# Side-chain changes in a nanobody directed at a LexA domain protein

The target is a LexA repressor DNA-binding domain-containing protein from Chloroflexota.

Target sequence: MSYISEMKPETARVLAYLREYVKARNGMAPALNEVSKACYMSINQVRIHLEILEARGFLRREPRRARAIWLIDDADD

Starting nanobody, numbered sequentially along the chain: QVQLQESGGGLVQAGGSLRLSCKASGIRLSLSSTTWYRQAPGKERELVALISPKGVIDTVDSVKGRFTISRDNVQNTVYLEMNNLKPEDTAVYYCNARRYGRYERYWGQGTQVTVSS

Computed backbone of the complex, before any changes:
């Protein structure tokens, strides 16, 4: 179960952008600089929010690969 | 085999403090995301606070400034320090861990926190 309502607005904005981007591009995730520009955040802030989202269970990442973000559907909680 | 054991719950008066512990075996919390959840009777389980492997902390607004999450890598334990407790904080508190880059979630059995007015 995803609890976006308990999420800080900045973190929720990143998640919303990721979902829209991936949907529009047949599963391809954005590069960090695209998230940075779209969400009005530094790249370091983006990395922090991605780590929070991964810790919350909304996505998985491979930090050494560009665009290596996979969104996760929460089925249980 | 992964085991998480919460402790430190109990009955406390409003305004009081408790420190919860989540001790882990079979998983290194320094390489994991650890989250405290709580569930009050008749309510959905809700996230309270998390700490990532790199030490990034996210705390929900309803407990911000009152609850602090921390990790002791030597003891392989994550804590939730709860101050200025309110009756609304009454719930079973669960810790959850997930290895970095993995989707499996491991849960403890929970510890009851009861805040009386």
């Amino acid at each position: 179960m995803s609890y976006i309502s308990e999420m800080k607005p900045e973190t929720a904005r990143v998640l919303a952008y990721l979902r829209e981007y991936v949907k529009a591009r047949n599963g391809m995730a954005p590069a960090l600089n695209e998230v940075s520009k779209a969400c009005y955040m530094s790249i370091n802030q983006v990395r922090i929010h991605l780590e929070i989202l991964e810790a919350r269970g909304f996505l998985r990442r491979e930090p050494r690969r560009a665009r290596a973000i996979w969104l996760i559907d929460d089925a249980d909680d | 085999q992964v085991q998480l054991q919460e402790s430190g719950g109990g009955l406390v008066q409003a305004g009081g403090s408790l420190r919860l512990s989540c001790k882990a075996s079979g998983i290194r919390l320094s390489l994991s995301s650890t989250t405290w959840y709580r569930q009050a009777p008749g309510k959905e389980r809700e996230l309270v606070a998390l700490i990532s492997p790199k030490g990034v902390i996210d705390t929900v607004d309803s407990v911000k400034g009152r609850f602090t999450i921390s990790r002791d890598n030597v003891q392989n334990t994550v804590y939730l320090e709860m101050n200025n407790l309110k009756p609304e904080d009454t719930a079973v508190y669960y810790c959850n861990a997930r290895r970095y880059g993995r989707y499996e979630r491991y849960w403890g059995q929970g510890t009851q926190v009861t805040v009386s007015s």

Every structure and outcome here reflects a computational prediction of the interface, and none comes from a laboratory measurement.

## The binder's loops at target Glu51, Glu54 and Ala55

Provided Ser52Thr is present, the binder's hold on the target is predicted to tighten, and this variant becomes the incumbent, the best design so far and the basis for the next step. The starting design has no reliable placement on the target, whereas the new Thr52, in CDR2, hydrogen-bonds to target Glu51 and rests against it. Threonine keeps serine's hydroxyl and adds a methyl group, which may help to orient it.

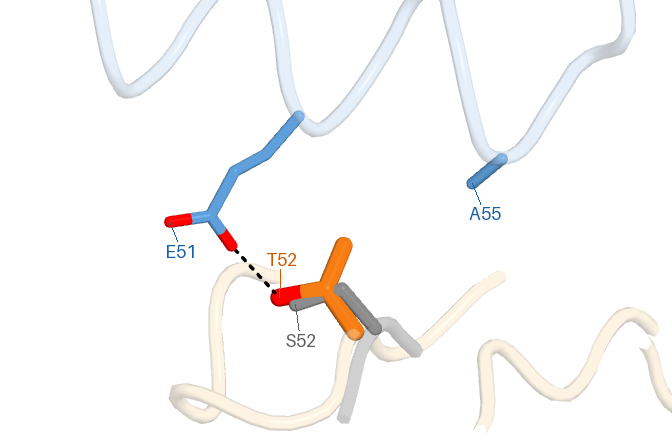
Ser52Thr near target Glu51 and Ala55, with the old side chain in gray, the new one in orange and target residues in blue. Dashes in these pictures mark polar contacts in a single prediction; the discussion ignores those that don't recur across predictions.

For predicted binding, Thr35Lys/Lys54Arg is highly beneficial, and both changes are kept. In CDR1, Thr35 only grazes target Ala55, while the longer Lys35 hydrogen-bonds to that residue's backbone and forms a salt bridge with target Asp77. In CDR2, Arg54 makes a salt bridge with target Glu51, where Lys54 merely packed. Binder Glu44 replaces Tyr37 against target Tyr3, and binder Asp58 and Tyr100 lose polar links to target Arg56 and Arg61, respectively. The new charge pairs plausibly outweigh these losses, though neither change can be credited alone.

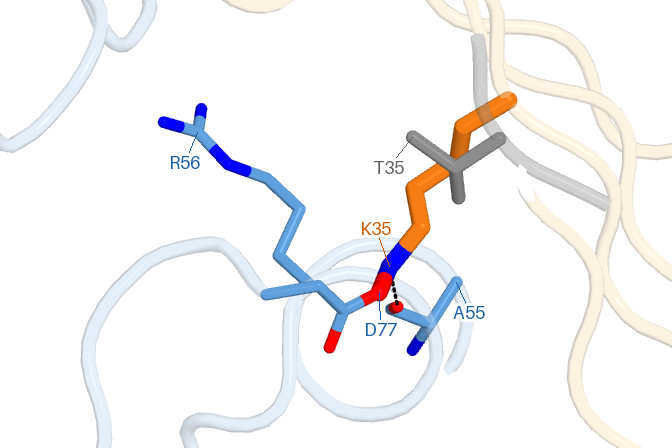
Thr35Lys with target Ala55, Arg56 and Asp77.

In models of the complex, the Arg98Leu variant binds more favorably than the incumbent and replaces it. Arg98, in CDR3, hydrogen-bonds to the backbone of target Glu54 and Ala55; leucine instead lies against Ala55. Binder Ser62 gains hydrogen bonds to target Glu6, and binder Tyr103 gains one to target Glu54. A smaller, nonpolar neighbor may suit the alanine and let the surrounding residues settle.

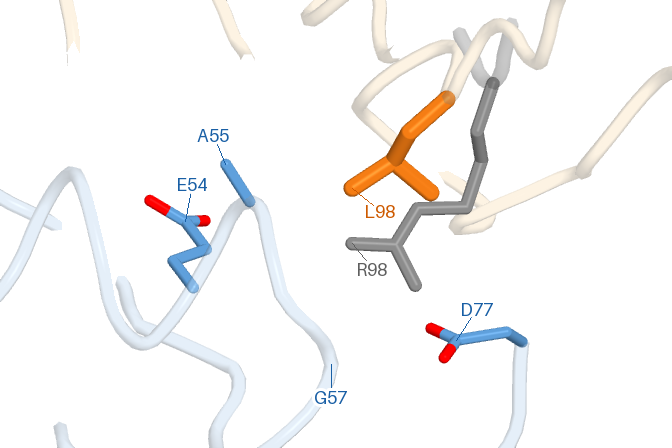
Arg98Leu with target Glu54, Ala55, Gly57 and Asp77.

After Thr52Leu/Tyr100Lys, the predicted affinity is much lower, so the incumbent stands. Leu52 still touches target Glu51 but cannot supply threonine's hydrogen bond. In CDR3, Lys100 trades tyrosine's packing against target Glu54 for a salt bridge, while bringing its positive charge close to target Arg61. Binder Leu50, Arg54 and Val56 also lose packing contacts, so the added salt bridge comes with several possible costs.

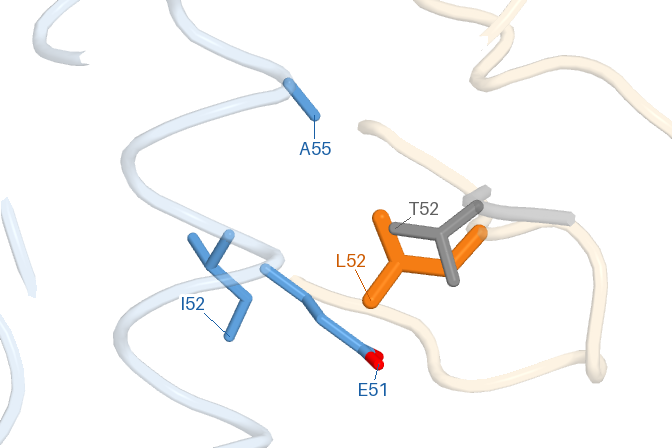
Thr52Leu with target Glu51, Ile52 and Ala55.

## CDR2 and CDR3 along the target helix and its flanks

With Thr59Trp/Tyr100Arg present, the binder's hold is expected to loosen sharply, and the pair is discarded. In the incumbent, Thr59 of CDR2 hydrogen-bonds through its backbone to target Lys8, and binder Tyr100 lies against target Glu54. The variant cannot be placed with confidence. This step again puts a positive residue at position 100, but the bulk of tryptophan could equally be responsible.

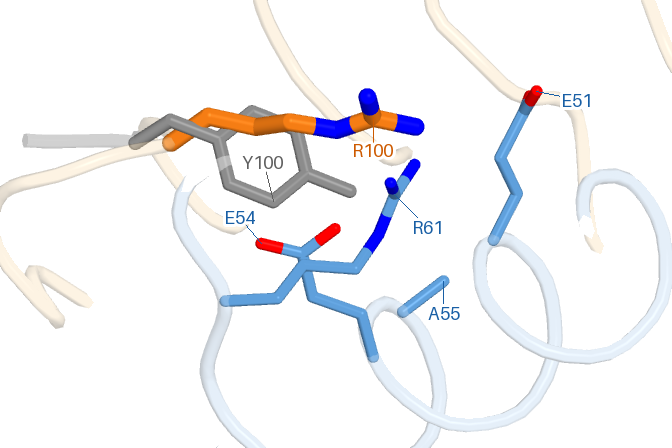
Tyr100Arg, with the variant laid onto the earlier design's pose, beside target Glu51, Glu54, Ala55 and Arg61.

For modelled binding, Leu50Val is strongly detrimental and is not kept. Leu50, in CDR2, nestles against target Ala55 and Arg56, and with valine no dependable arrangement of the complex emerges. Valine is also hydrophobic, but it is shorter and branches nearer the backbone, which suggests that reach and shape matter here.

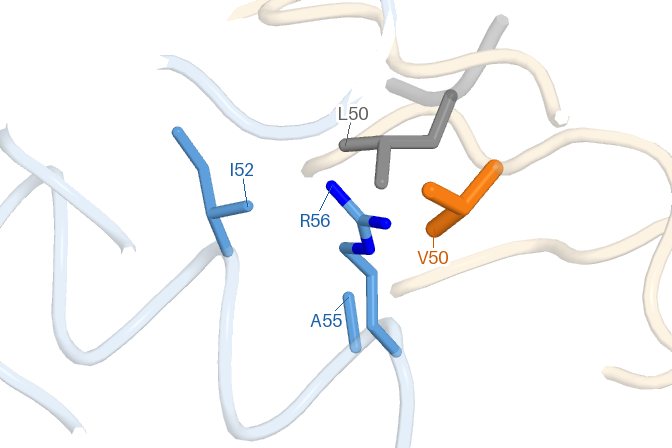
Leu50Val with target Ile52, Ala55 and Arg56.

The Thr52Ala/Thr59Asp variant is computed to bind far less favorably than the incumbent, which remains. Alanine removes the hydroxyl that bonds to target Glu51. Aspartate could in principle keep the backbone bond to target Lys8, but it adds a charge that may be poorly accommodated. The variant's position on the target is uncertain, and the two effects cannot be separated.

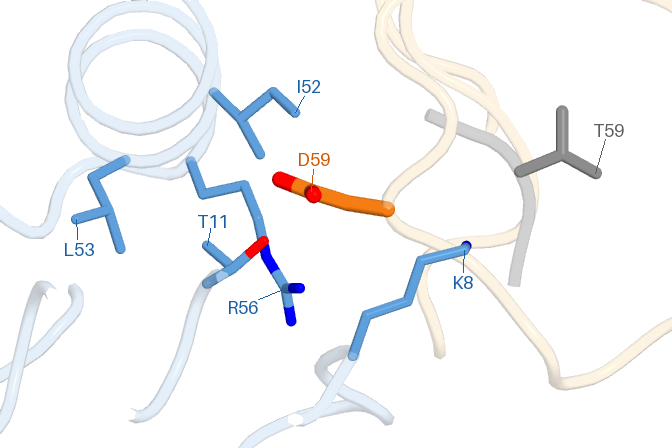
Thr59Asp, with the variant laid onto the earlier design's pose, beside target Lys8, Thr11, Ile52, Leu53 and Arg56.

After Ser33Leu/Tyr103Trp, the computed affinity is far lower, and neither change is retained. Leu33, in CDR1, touches target Ala55 as serine does. In CDR3, Tyr103 packs against target Glu54 and Arg60 and hydrogen-bonds to Glu54 and the backbone of Arg61, whereas tryptophan keeps only the Arg60 contact. Binder Val56 and Asp61 gain contacts while Glu44, Leu47 and Leu50 lose some. The missing tyrosine hydroxyl is a plausible cause, although it is not isolated.

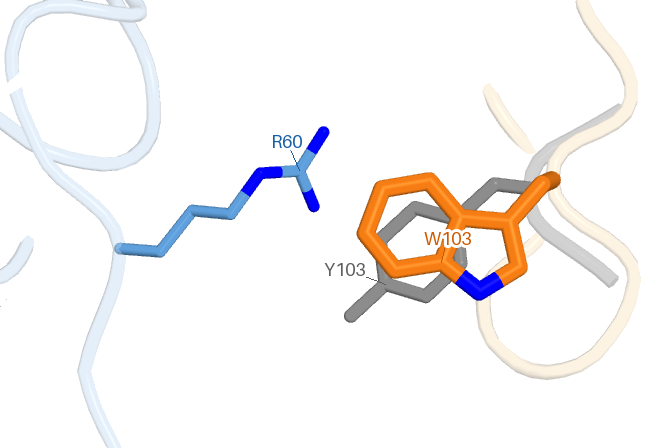
Tyr103Trp, with the old binder laid onto the new pose, beside target Arg60.

When Leu50Trp/Tyr103Asp is present, the predicted hold weakens greatly, leaving the incumbent in place. No trustworthy binding geometry is found. Tryptophan may be too large for leucine's place against target Ala55 and Arg56, while aspartate replaces the ring with a negative charge that target Glu54 could repel.

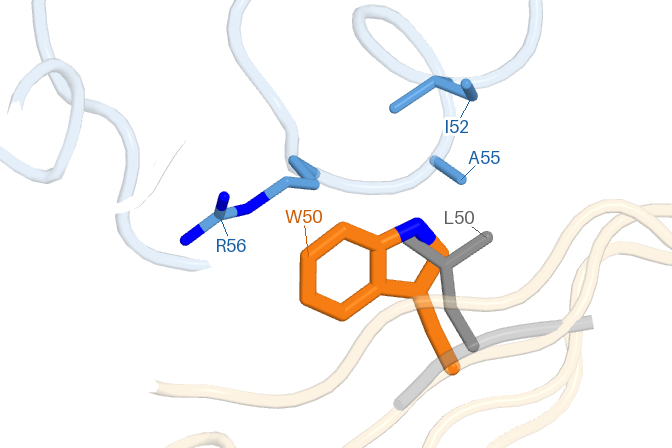
Leu50Trp with target Ile52, Ala55 and Arg56.

Leu50Ile is detrimental to predicted binding and is set aside. Isoleucine preserves the contacts with target Ala55 and Arg56, yet binder Glu44 no longer packs against target Tyr3, nor binder Thr52 against target Glu51, and binder Leu47 loses its backbone hydrogen bond to target Ser5. Because leucine and isoleucine are isomers, the result points to shape: moving a branch appears to disturb the fit some distance away.

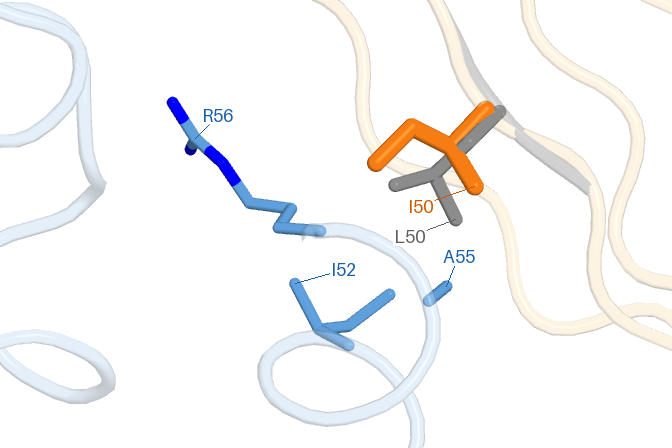
Leu50Ile with target Ile52, Ala55 and Arg56.

In the modelled complex, Thr59Ser/Tyr103Gly binds much less favorably than the incumbent and is dropped. The variant has no well-defined placement. Serine retains the backbone that bonds to target Lys8, but glycine removes the whole side chain that engages target Glu54, Arg60 and Arg61, and may make CDR3 more flexible. That is the larger chemical loss, though either change could contribute.

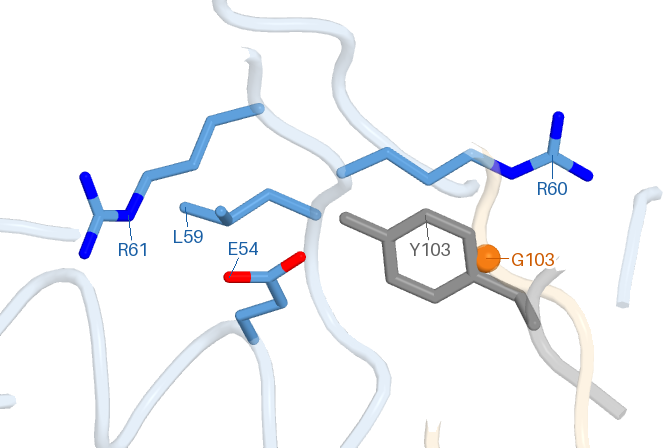
Tyr103Gly with target Glu54, Leu59, Arg60 and Arg61.

## The patch at target Ile48 and Ile52

After Val56Asn, the expected affinity is much lower, and valine stays. Val56, in CDR2, sits against target Ile48 and Ile52, whereas the variant has no reliable bound structure. Asparagine is similar in size, but its amide would find no hydrogen-bonding partner on these hydrocarbon side chains.

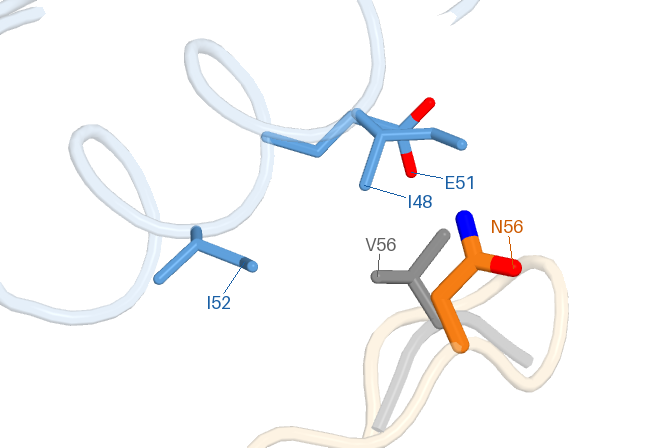
Val56Asn, with the variant laid onto the earlier design's pose, beside target Ile48, Glu51 and Ile52.

Provided Val56Lys is present, the modelled hold loosens severely, so this change is also rejected. Again the binder cannot be positioned with confidence, even though target Glu51 is a conceivable partner for lysine. Together, the two steps suggest that the target's isoleucines call for a compact, nonpolar side chain.

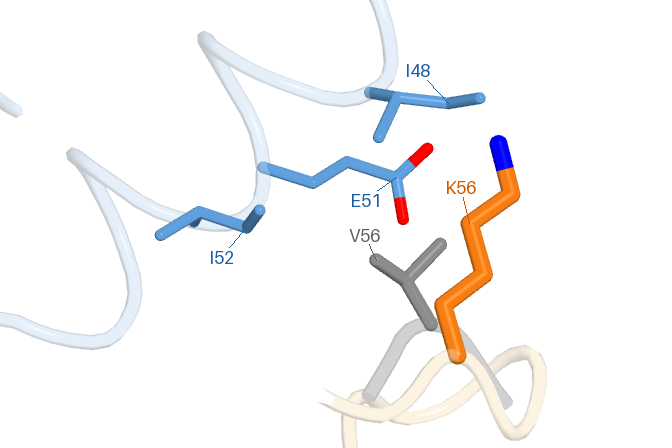
Val56Lys, with the variant laid onto the earlier design's pose, beside target Ile48, Glu51 and Ile52.

## CDR1 and the rim of the interface

For computed binding, Ser33Val/Arg102Gln is highly detrimental, and the incumbent is unchanged. Val33 keeps serine's contact with target Ala55, while Gln102, in CDR3, gives up arginine's glancing contact with target Arg60. Binder Leu47 loses its bond to target Ser5, and binder Leu98 its packing against Ala55. These losses may outweigh a new contact between binder Val56 and target Glu51 and the separation of binder Asp61 from the like-charged target Glu6.

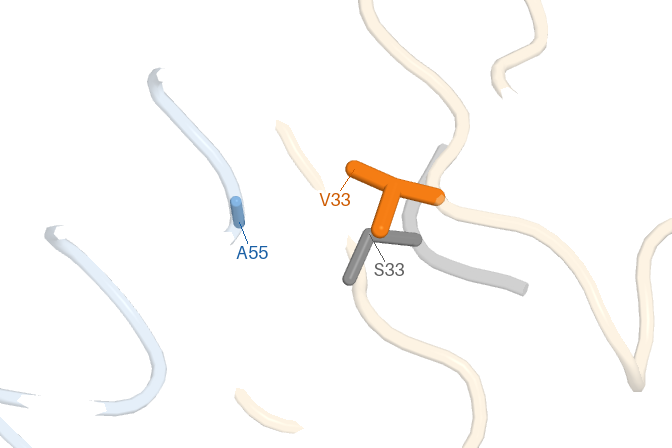
Ser33Val with target Ala55.

In predictions of the complex, the Leu29Phe/Leu31Asp variant binds more favorably and becomes the incumbent. Neither CDR1 position touches the target consistently, before or after, and binder Trp107 loses its packing against target Asp77. The contacts do not explain the gain; an indirect effect on loop shape is possible.

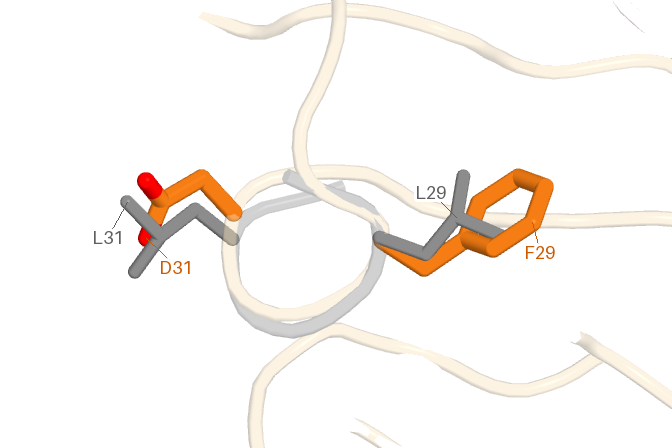
Leu29Phe/Leu31Asp, with no target residue close enough to be drawn.

## The CDR3 tyrosines at target Glu54

After Tyr103Glu, the predicted affinity is far lower, and tyrosine is retained. Glutamate still touches target Arg60 but loses the contacts with target Glu54 and the Arg61 backbone. Binder Tyr37 leaves target Asp77, and binder Val56 trades target Ile48 for Glu51. This step isolates position 103 and, consistent with the tryptophan, aspartate and glycine variants, suggests a need for a ring tipped with a hydroxyl.

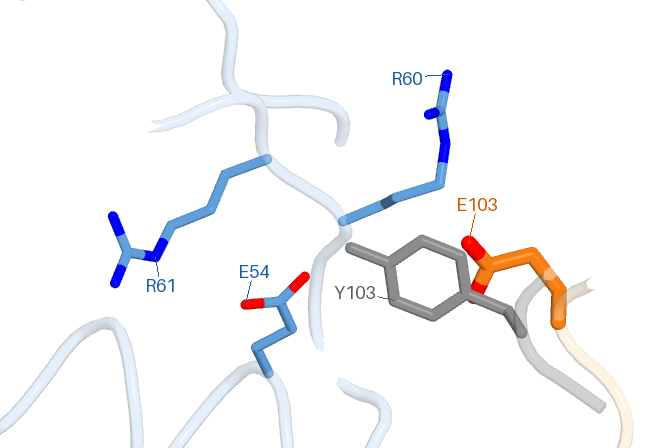
Tyr103Glu with target Glu54, Arg60 and Arg61.

With Tyr100Asn present, the binder's hold is predicted to loosen, and the change is not adopted. Tyrosine lies against target Glu54, which the smaller asparagine only brushes. Binder Tyr37 and Val56 again lose their contacts with target Asp77 and Ile48, respectively. The ring probably offers a broad packing surface that asparagine, lysine and arginine do not reproduce.

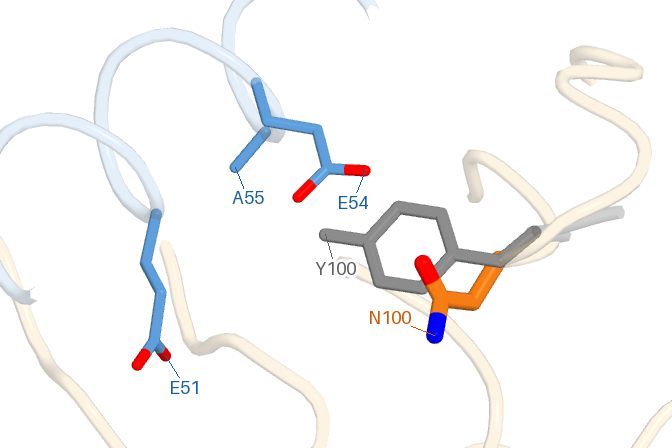
Tyr100Asn with target Glu51, Glu54 and Ala55.

## The interface as a whole

The best design carries Leu29Phe/Leu31Asp/Thr35Lys/Ser52Thr/Lys54Arg/Arg98Leu. It is predicted to bind far better than the starting nanobody, and its interface is modelled with confidence.

Final sequence: QVQLQESGGGLVQAGGSLRLSCKASGIRFSDSSTKWYRQAPGKERELVALITPRGVIDTVDSVKGRFTISRDNVQNTVYLEMNNLKPEDTAVYYCNALRYGRYERYWGQGTQVTVSS

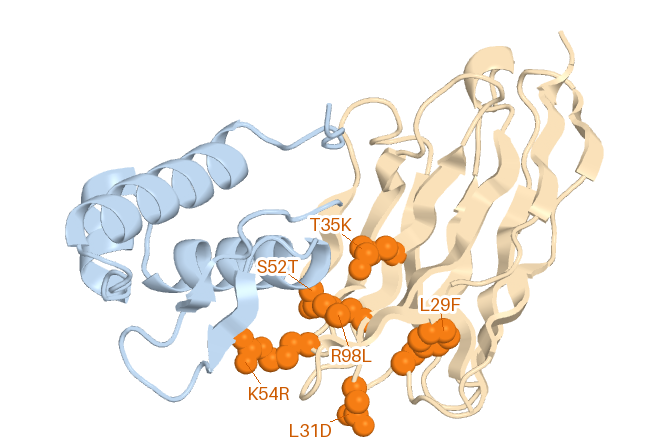
The final complex, with the target in pale blue, the binder in pale orange and side chains that differ from the start as orange spheres.

The predictions favor a binder that covers the nonpolar face of the target helix with closely fitted side chains: Val56 against target Ile48 and Ile52, Leu50 against target Ile52, Ala55 and Arg56, and Leu98 against Ala55. At the helix's acidic edge, they favor the hydroxyl of Thr52 and the charge of Arg54 for target Glu51, and tyrosines at 100 and 103 for target Glu54, with Tyr103 also reaching target Arg60 and Arg61. Binder Lys35 supplies a hydrogen bond to the Ala55 backbone, although its salt bridge with target Asp77 does not appear in the final model. Binder residues 44, 46, 47 and 58 to 62 extend the interface along the target's N-terminal loop, from Tyr3 to Lys8, and the pair Phe29 and Asp31 is favored without any steady contact.

The predictions argue against reshaping Leu50, placing a polar or charged residue at 56, or replacing either of the two CDR3 tyrosines. Changes at 33, 59 and 102, and removal of the hydroxyl at 52, are disfavored only in combination with other changes, so the case against each is less certain.